Q: The target is a bacterial MerR family transcriptional regulator: MIYIGELARRVGATPKAVRYYERLGLLRSRRTPSGYREFDDRSVEIVRAIRRMQFVGIPINEVREILALLEEEARPCEQVRRLLRDRRADVAQRIRELKAFDRVLADLESTAPGGSGGCAILARVDPKAKGSNSAGTAAQHSLQHGARIGIPERKPLGQRLPRFADKQRQSK

The starting minibinder is: SLSREERREAFVDFMEDNQPEAFRVAKRLGYSPEEVFELAREYFDRNGLGFDEEDFQAFLAYLRRR

Predicted structure:
């Protein structure tokens, strides 16, 4: 059994995030005589699994479904495999987009002059430029899409629980 | 205002939010986790504190001076 602070530290989360997962029914805790939450060693692995699934873009409701299916003694792998296959397809698409963007960056790097005080690379990616060869436009588009699509949302877990973080101030 | 039960839960959550710092200080001073909780409960009750960062830092200073 470990306290919530230790659990949160081991998994790179906040106590608020861990309480959120408990409130969703994804974790179980016990209370000490003084009222602190305690968690078993399974809770560490459960939170790690939750965070890995969320990192690759699985919505929390699907995370709950996957964990519920795994909690059943039967291994209903077909439903889990379908969910994971769909998520892998989404991840594969994000990887393809990032690779396309990497190729655009490499092209820009290979054509950049190395010596001017002003950055000629920025001039080449002018958003006003339209041409049949749209490498510069593709670079800007891929960068924006990479930031929104190919890179998982990198919110700190504390920021993922916005409505609960402010409740402490109301007791004043 | 909060009910008695809601206030107790808010206090537990507040202490849990601050466990890493509180337990680090307490370990250096030889207090157990349960002792830290009881000392905090008495301190906050006696002083009528509102569970904010300033009040928590005052509690840590109190622990260091004990």
């Amino acid at each position: 059994m470990i306290y919530i602070g230790e659990l949160a530290r081991r998994v790179g989360a906040t106590p608020k995030a861990v309480r959120y997962y408990e409130r969703l029914g994804l974790l179980r805790s016990r209370r000490t005589p003084s009222g602190y939450r305690e968690f078993d060693d399974r809770s560490v692995e459960i939170v790690r699994a939750i965070r890995r699934m969320q990192f690759v873009g699985i919505p929390i409701n699907e995370v709950r479904e996957i964990l519920a299916l795994l909690e059943e003694e039967a291994r209903p792998c077909e439903q889990v495999r379908r969910l994971l296959r769909d998520r892998r397809a989404d991840v594969a698409q994000r990887i393809r987009e990032l690779k396309a963007f990497d190729r655009v960056l490499a092209d820009l790097e290979s054509t950049a002059p190395g010596g001017s005080g002003g950055c000629a690379i920025l001039a080449r990616v002018d958003p006003k430029a339209k041409g049949s060869n749209s490498a510069g436009t593709a670079a800007q588009h891929s960068l924006q899409h990479g930031a929104r699509i190919g890179i998982p949302e990198r919110k700190p877990l504390g920021q993922r629980l916005p409505r609960f973080a402010d409740k402490q101030r109301q007791s004043k | 205002s909060l009910s008695r039960e809601e206030r107790r839960e808010a206090f537990v959550d507040f202490m849990e939010d601050n466990q890493p710092e509180a337990f680090r200080v307490a370990k250096r001073l030889g207090y157990s986790p349960e002792e830290v909780f009881e000392l905090a409960r008495e301190y906050f009750d006696r002083n009528g504190l509102g569970f904010d960062e300033e009040d928590f830092q005052a509690f840590l200073a109190y622990l260091r001076r004990r």

Where do they meet?

A: The site spans the target's helical residues Ile4, Gly5, Lys16 and Arg19, strand residues including Arg31, Gly35, Tyr36 and Arg37, and loop residues Tyr3 and Ser34. The binder faces it with helices 1 and 2. All structures and outcomes here are computed predictions, likely but unverified by measurement.

Q: In helix 1, binder Glu9 forms salt bridges with target Arg31 and Arg37, and Glu16 with Arg19 and Arg37. In helix 2, Glu34 hydrogen-bonds to target Tyr3, Thr32 and Ser34, while Phe37 rests on Ser34 and Tyr36. What's the verdict on E9R+E16I+E34Y+F37L?

A: Unfavourable, with far weaker predicted binding. No reliable pose emerges. Losing acids and adding positive charge beside the target's arginines is a plausible cause.

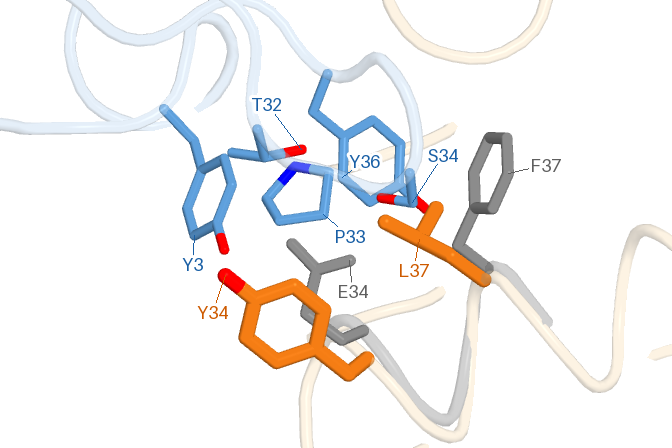
E34Y+F37L overlaid on the earlier pose near target Tyr3, Ser34 and Tyr36, with old side chains gray, new ones orange and target residues blue. Each close-up shows one of several predicted models, with close polar atoms joined by dashes; the description keeps to bonds found in a majority of the models.

Q: Binder Pro33, in helix 2, sits against target Tyr3, and loop residue Asp52 has no lasting contact. Is P33L+D52Q likely to hurt the interaction?

A: Yes, it likely hurts badly. The binder's placement becomes uncertain. Leucine may fit against Tyr3 less well than the compact proline ring, though D52Q could also contribute.

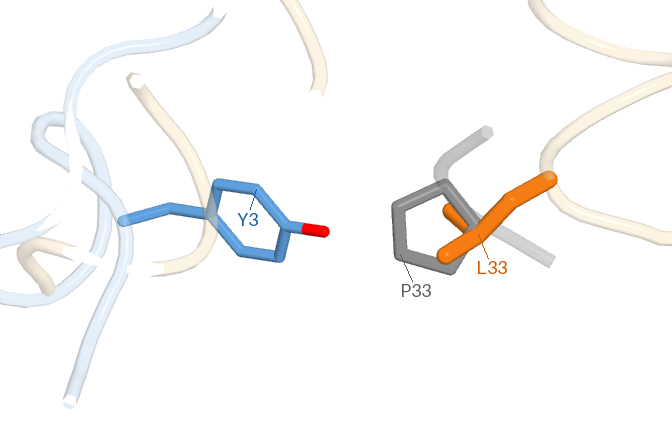
P33L overlaid on the earlier pose beside target Tyr3.

Q: Binder Glu16 pairs with the target's arginines, Phe23 in helix 1 touches target Tyr3 and Tyr36, Phe37 touches Ser34 and Tyr36, and Glu38 grazes Ser34. Would E16R+F23S+F37P+E38K lose grip?

A: Yes, its predicted grip loosens greatly, with no dependable pose. Charge repulsion, lost aromatic packing and a proline inside helix 2 could each be responsible.

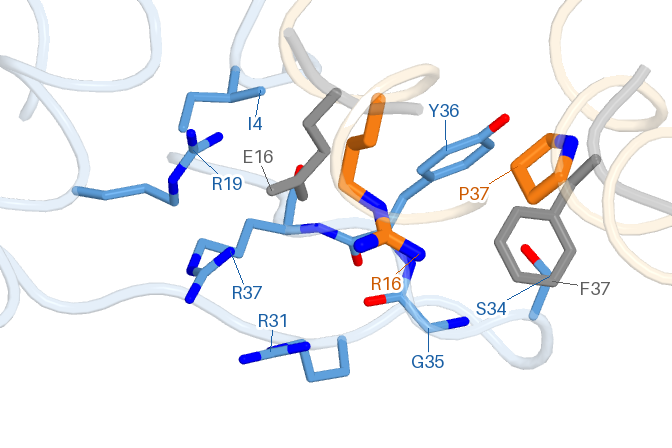
E16R+F37P overlaid on the earlier pose near target Arg19, Tyr36 and Arg37.

Q: In helix 1, binder Val12 lies against target Gly35, while Pro20 has no regular partner. Is the binder worse after V12I+P20V?

A: No, it's predicted to bind far better, and this design becomes the parent sequence. Ile12 stays on Gly35, while Val20 and binder Gln19 both gain packing against target Gly5. Glycines leave backbone exposed, which nonpolar side chains can cover, and removing proline may also steady the helix. Neither mutation can claim sole credit.

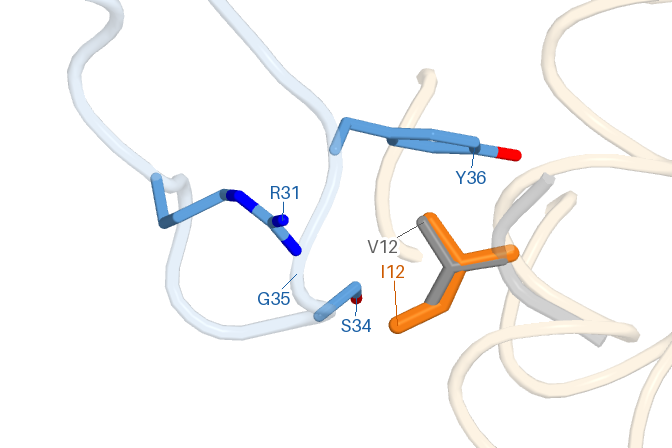
V12I beside target Gly35 and Tyr36.

Q: Besides its salt bridges, binder Glu16 touches target Ile4 and Tyr36 and hydrogen-bonds to the Arg37 backbone. Its neighbour Asp17 pairs with target Arg19. Would E16Q+D17E bind better or worse than the parent sequence?

A: Much worse, by prediction, and the pose is unreliable. Glutamine keeps glutamate's shape without its charge, suggesting that charge matters here, although the longer acid at 17 may share the blame.

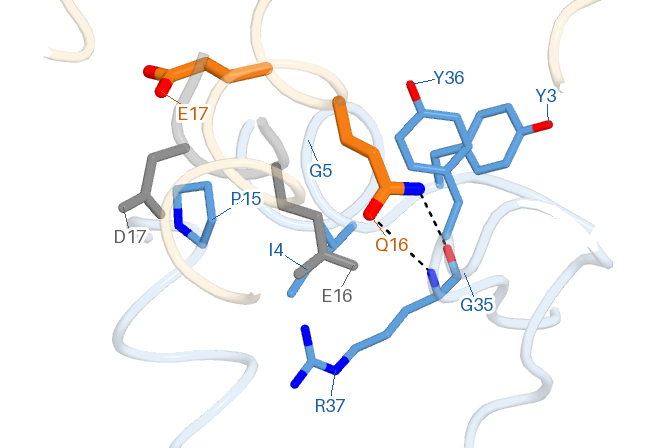
E16Q+D17E near target Ile4, Tyr36 and Arg37.

Q: Binder Gln19 touches target Tyr3 and Gly5 and hydrogen-bonds to the Gly5 backbone. Glu34 now only brushes target Thr32 and Ser34. What's the verdict on Q19L+E34Y?

A: Strongly unfavourable for predicted binding, with no clear placement. Leucine's side chain cannot make that hydrogen bond, and tyrosine may be too bulky at 34.

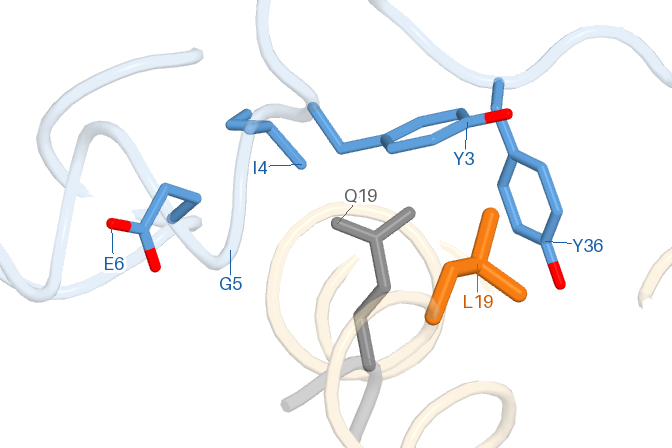
Q19L overlaid on the earlier pose near target Tyr3 and Gly5.

Q: Binder Glu16 bridges target Arg19 and Arg37, and Phe37 leans on target Ser34 and Tyr36. Is E16F+F37L likely to do harm?

A: Yes, considerable harm is expected, and no convincing complex forms. A nonpolar ring cannot balance the arginines' charge, and leucine may cover Tyr36 less well.

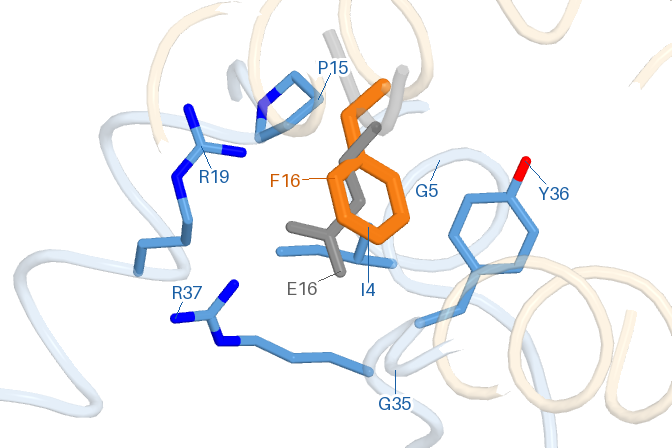
E16F overlaid on the earlier pose near target Arg19 and Arg37.

Q: Binder Glu16 reaches those arginines, target Ile4 and Tyr36, and the Arg37 backbone, while Pro33 meets target Tyr3. Would E16D+P33V lose grip?

A: Yes, its modelled grip loosens sharply. Asp16 keeps the salt bridges and Ile4 but loses the backbone hydrogen bond and its packing on Tyr36 and Arg37. Val33 still meets Tyr3. Nearby packing shifts, with binder Phe23 leaving Tyr36 and Ile12 reaching it. Glutamate's length may matter alongside its charge, though P33V complicates that reading.

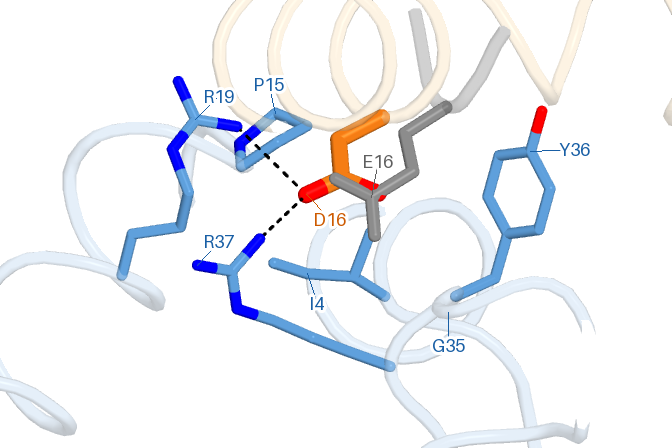
E16D near target Ile4, Arg19 and Arg37.

Q: Binder Asp13, in helix 1, pairs with target Arg19 and Arg37, and Asp17 with Arg19. Pro33 touches target Tyr3, and Glu34 skims Thr32 and Ser34. Is the binder worse after D13Y+D17R+P33L+E34W?

A: Yes, predicted binding is far worse, without a settled pose. Target Arg19 loses acidic partners and faces another arginine, while the added bulk may crowd helix 2.

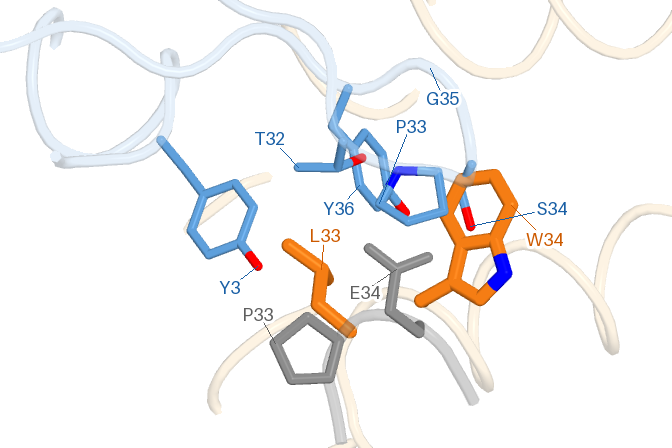
E34W+P33L overlaid on the earlier pose near target Tyr3, Ser34 and Tyr36.

Q: Binder Ile12 covers target Gly35, Val20 covers Gly5, and Phe37 touches Ser34 and Tyr36. Phe44, in helix 2, has no stable contact. Would I12V+V20P+F37H+F44Y bind better or worse?

A: Far worse than the parent sequence, the predictions say. Val12 touches Gly35 and Tyr36, His37 keeps its packing and adds a hydrogen bond to Tyr36, and Tyr44 stays clear. Pro20, however, loses Gly5. Undoing the earlier gain probably contributes, though the helix 2 mutations might too.

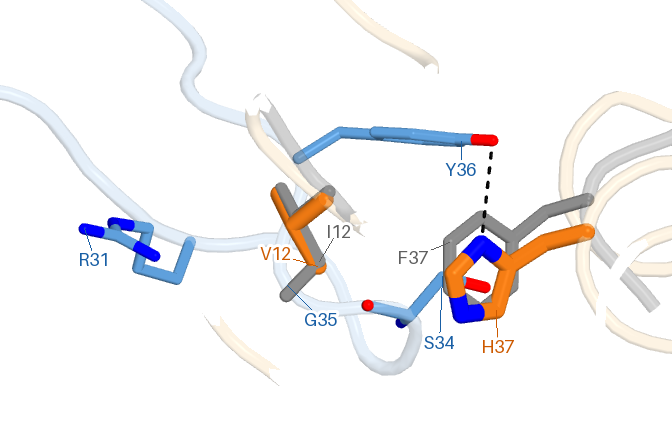
I12V+F37H near target Gly35 and Tyr36.

Q: Binder Gln19 contacts target Tyr3 and the Gly5 backbone, and Phe23 rests on Tyr3 and Tyr36. What's the verdict on Q19E+F23W?

A: Unfavourable, with weaker predicted binding. Glu19 preserves glutamine's contacts, but Trp23 holds neither tyrosine. Binder Glu16 also slips off target Tyr36 and Phe37 off Ser34, while Ile12 gains Tyr36. The larger ring seems a poor fit, although the new charge could also cost something.

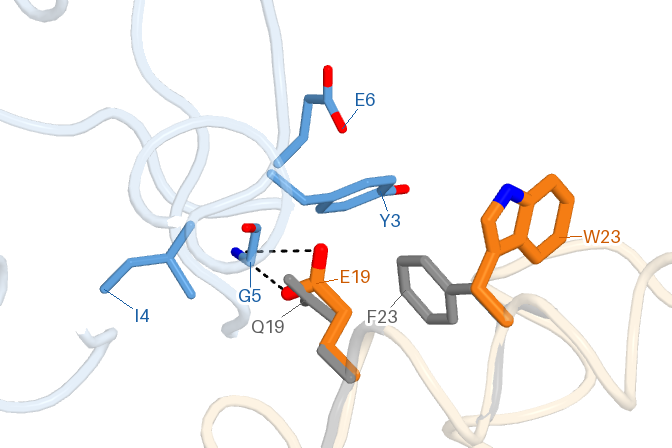
Q19E+F23W near target Tyr3 and Gly5, with the old binder overlaid on the new pose.

Q: Binder Glu9 pairs with target Arg31, Asp13 and Glu16 with Arg19 and Arg37, and Phe23 meets the target's tyrosines. Is E9L+D13E+E16G+F23M likely to hurt?

A: Yes, it likely hurts severely, leaving the pose unresolved. Glycine removes a well-connected side chain and tends to destabilise helices, but the other mutations may add to the damage.

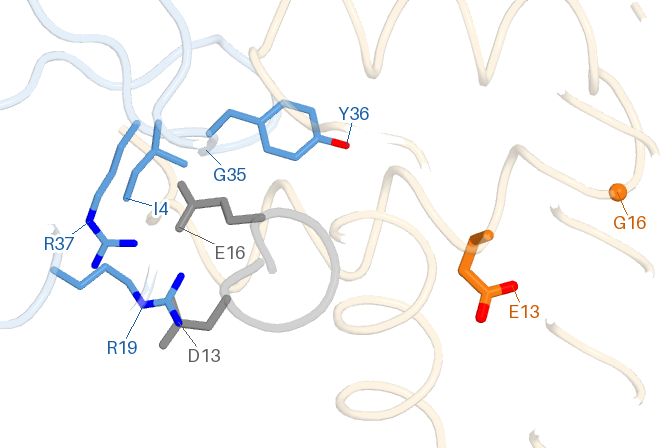
E16G+D13E overlaid on the earlier pose near target Arg19 and Arg37.

Q: Binder Ile12 sits on target Gly35, Asp13 and Glu16 hold Arg19 and Arg37, and Phe37 lies against Ser34 and Tyr36. Would I12L+D13E+E16W+F37Q lose grip?

A: Yes, its expected grip is far looser, and no trustworthy pose appears. Tryptophan puts uncharged bulk beside the arginines, which a longer acid at 13 apparently cannot offset. Glutamine also gives up the aromatic surface at 37.

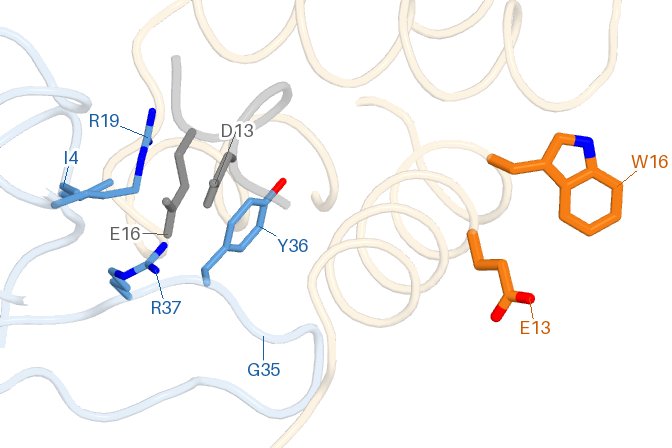
E16W+D13E overlaid on the earlier pose near target Ile4, Arg19 and Arg37.

Q: Binder Asp13 makes salt bridges to target Arg19 and Arg37, and Gln19 hydrogen-bonds to the target's Gly5 backbone. Is the binder worse after D13H+Q19A?

A: Yes, it's predicted to bind much worse, with uncertain placement. Histidine lacks the negative charge and alanine the hydrogen-bonding side chain, so either loss could explain it.

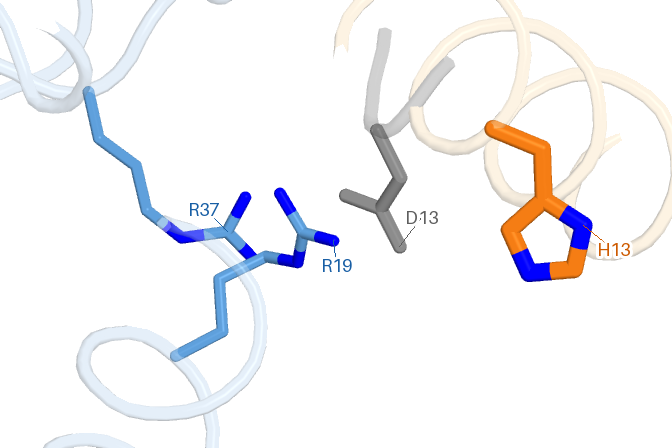
D13H overlaid on the earlier pose beside target Arg19 and Arg37.

Q: Binder Glu9 pairs with target Arg31, and Asp17 with target Arg19. Would E9L+D17S bind better or worse?

A: Its computed binding is far worse than the parent sequence's. Leu9 finds no consistent partner, Ser17 only hydrogen-bonds to Arg19, and binder Glu16 loses target Tyr36. The flanking acids probably help hold helix 1 against this positive surface.

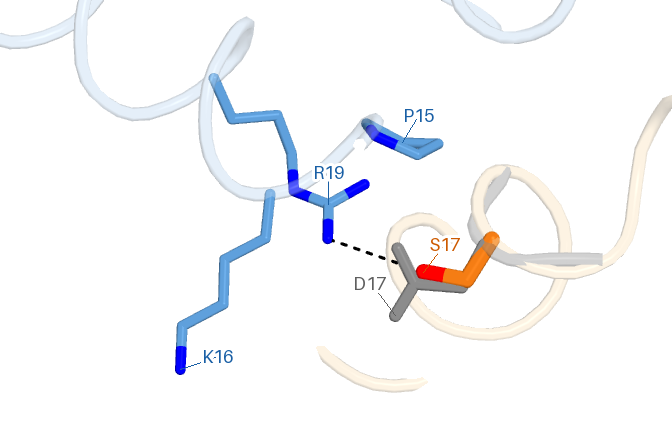
D17S near target Lys16 and Arg19.

Q: Binder Met15, in helix 1, touches target Tyr36, and Glu34 grazes Thr32 and Ser34. Arg28 in helix 1 and Arg41 in helix 2 have no persistent contacts. What's the verdict on M15F+R28E+E34D+R41W?

A: Favourable: predicted binding improves, and this becomes the parent sequence. Asp34 hydrogen-bonds to Tyr36 through both side chain and backbone, binder Ile12 gains Tyr36, and Glu38 hydrogen-bonds to target Ser34. Phe15, Glu28 and Trp41 make no sustained contact. The shorter acid may seat helix 2 better, and shedding positive charge may suit this site, but no mutation is isolated.

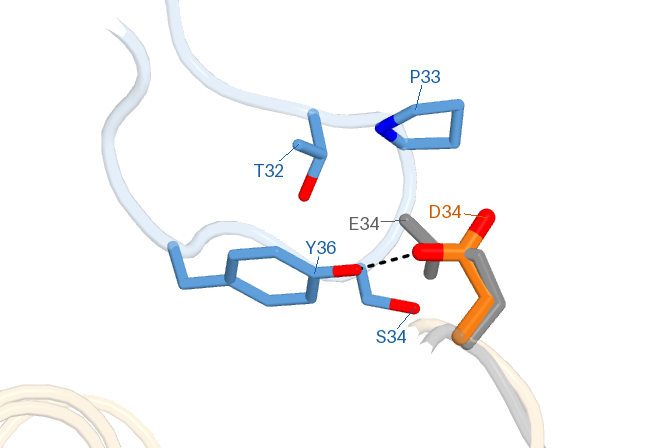
E34D near target Ser34 and Tyr36.

Q: Binder Ile12 touches target Gly35 and Tyr36, Gln19 hydrogen-bonds to the Ile4 and Gly5 backbone, Val20 covers Gly5, and Asp34 bonds to Tyr36. Is I12L+Q19M+V20K+D34V likely to hurt?

A: Yes, a large loss is predicted, with no credible pose. Methionine and valine give up the side-chain hydrogen bonds, and lysine brings charge to a nonpolar contact, all plausible causes.

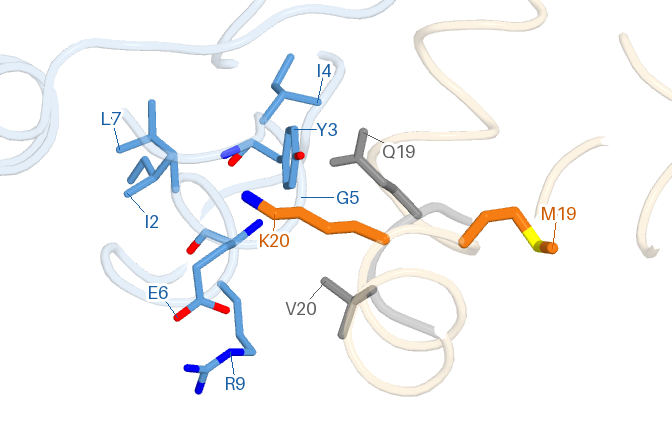
Q19M+V20K overlaid on the earlier pose near target Ile4, Gly5 and Glu6.

Q: Which design comes out best?

A: The one carrying V12I+M15F+P20V+R28E+E34D+R41W, with a confidently modelled interface and far better predicted binding than the start: SLSREERREAFIDFFEDNQVEAFRVAKELGYSPDEVFELAWEYFDRNGLGFDEEDFQAFLAYLRRR

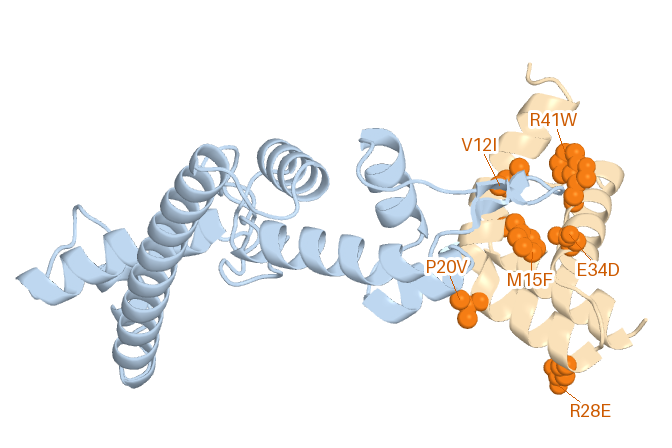
The final complex, with the target pale blue, the binder pale orange and side chains that differ from the start as orange spheres.

Q: What does this target want from a binder?

A: The predictions favour acids along helix 1, with binder Asp13, Glu16 and Asp17 gathered around target Arg19 and Arg37. Glu16 combines charge, packing and a backbone hydrogen bond, and every design replacing it fares far worse.

Around those acids, they favour branched nonpolar residues, Ile12 and Val20, over target Gly35 and Gly5, and a hydrogen-bonding Gln19 at the target's Ile4 and Gly5 backbone. Binder Phe23, Pro33 and Phe37 pack against the target's Tyr3 and Tyr36, while Asp34 and Glu38 hydrogen-bond to Tyr36 and Ser34, respectively.

They disfavour neutralising or reversing the helix 1 acids, proline at 20, nonpolar residues at 19, and larger rings at 23 or 34. Because every design changes several residues together, each preference remains an inference.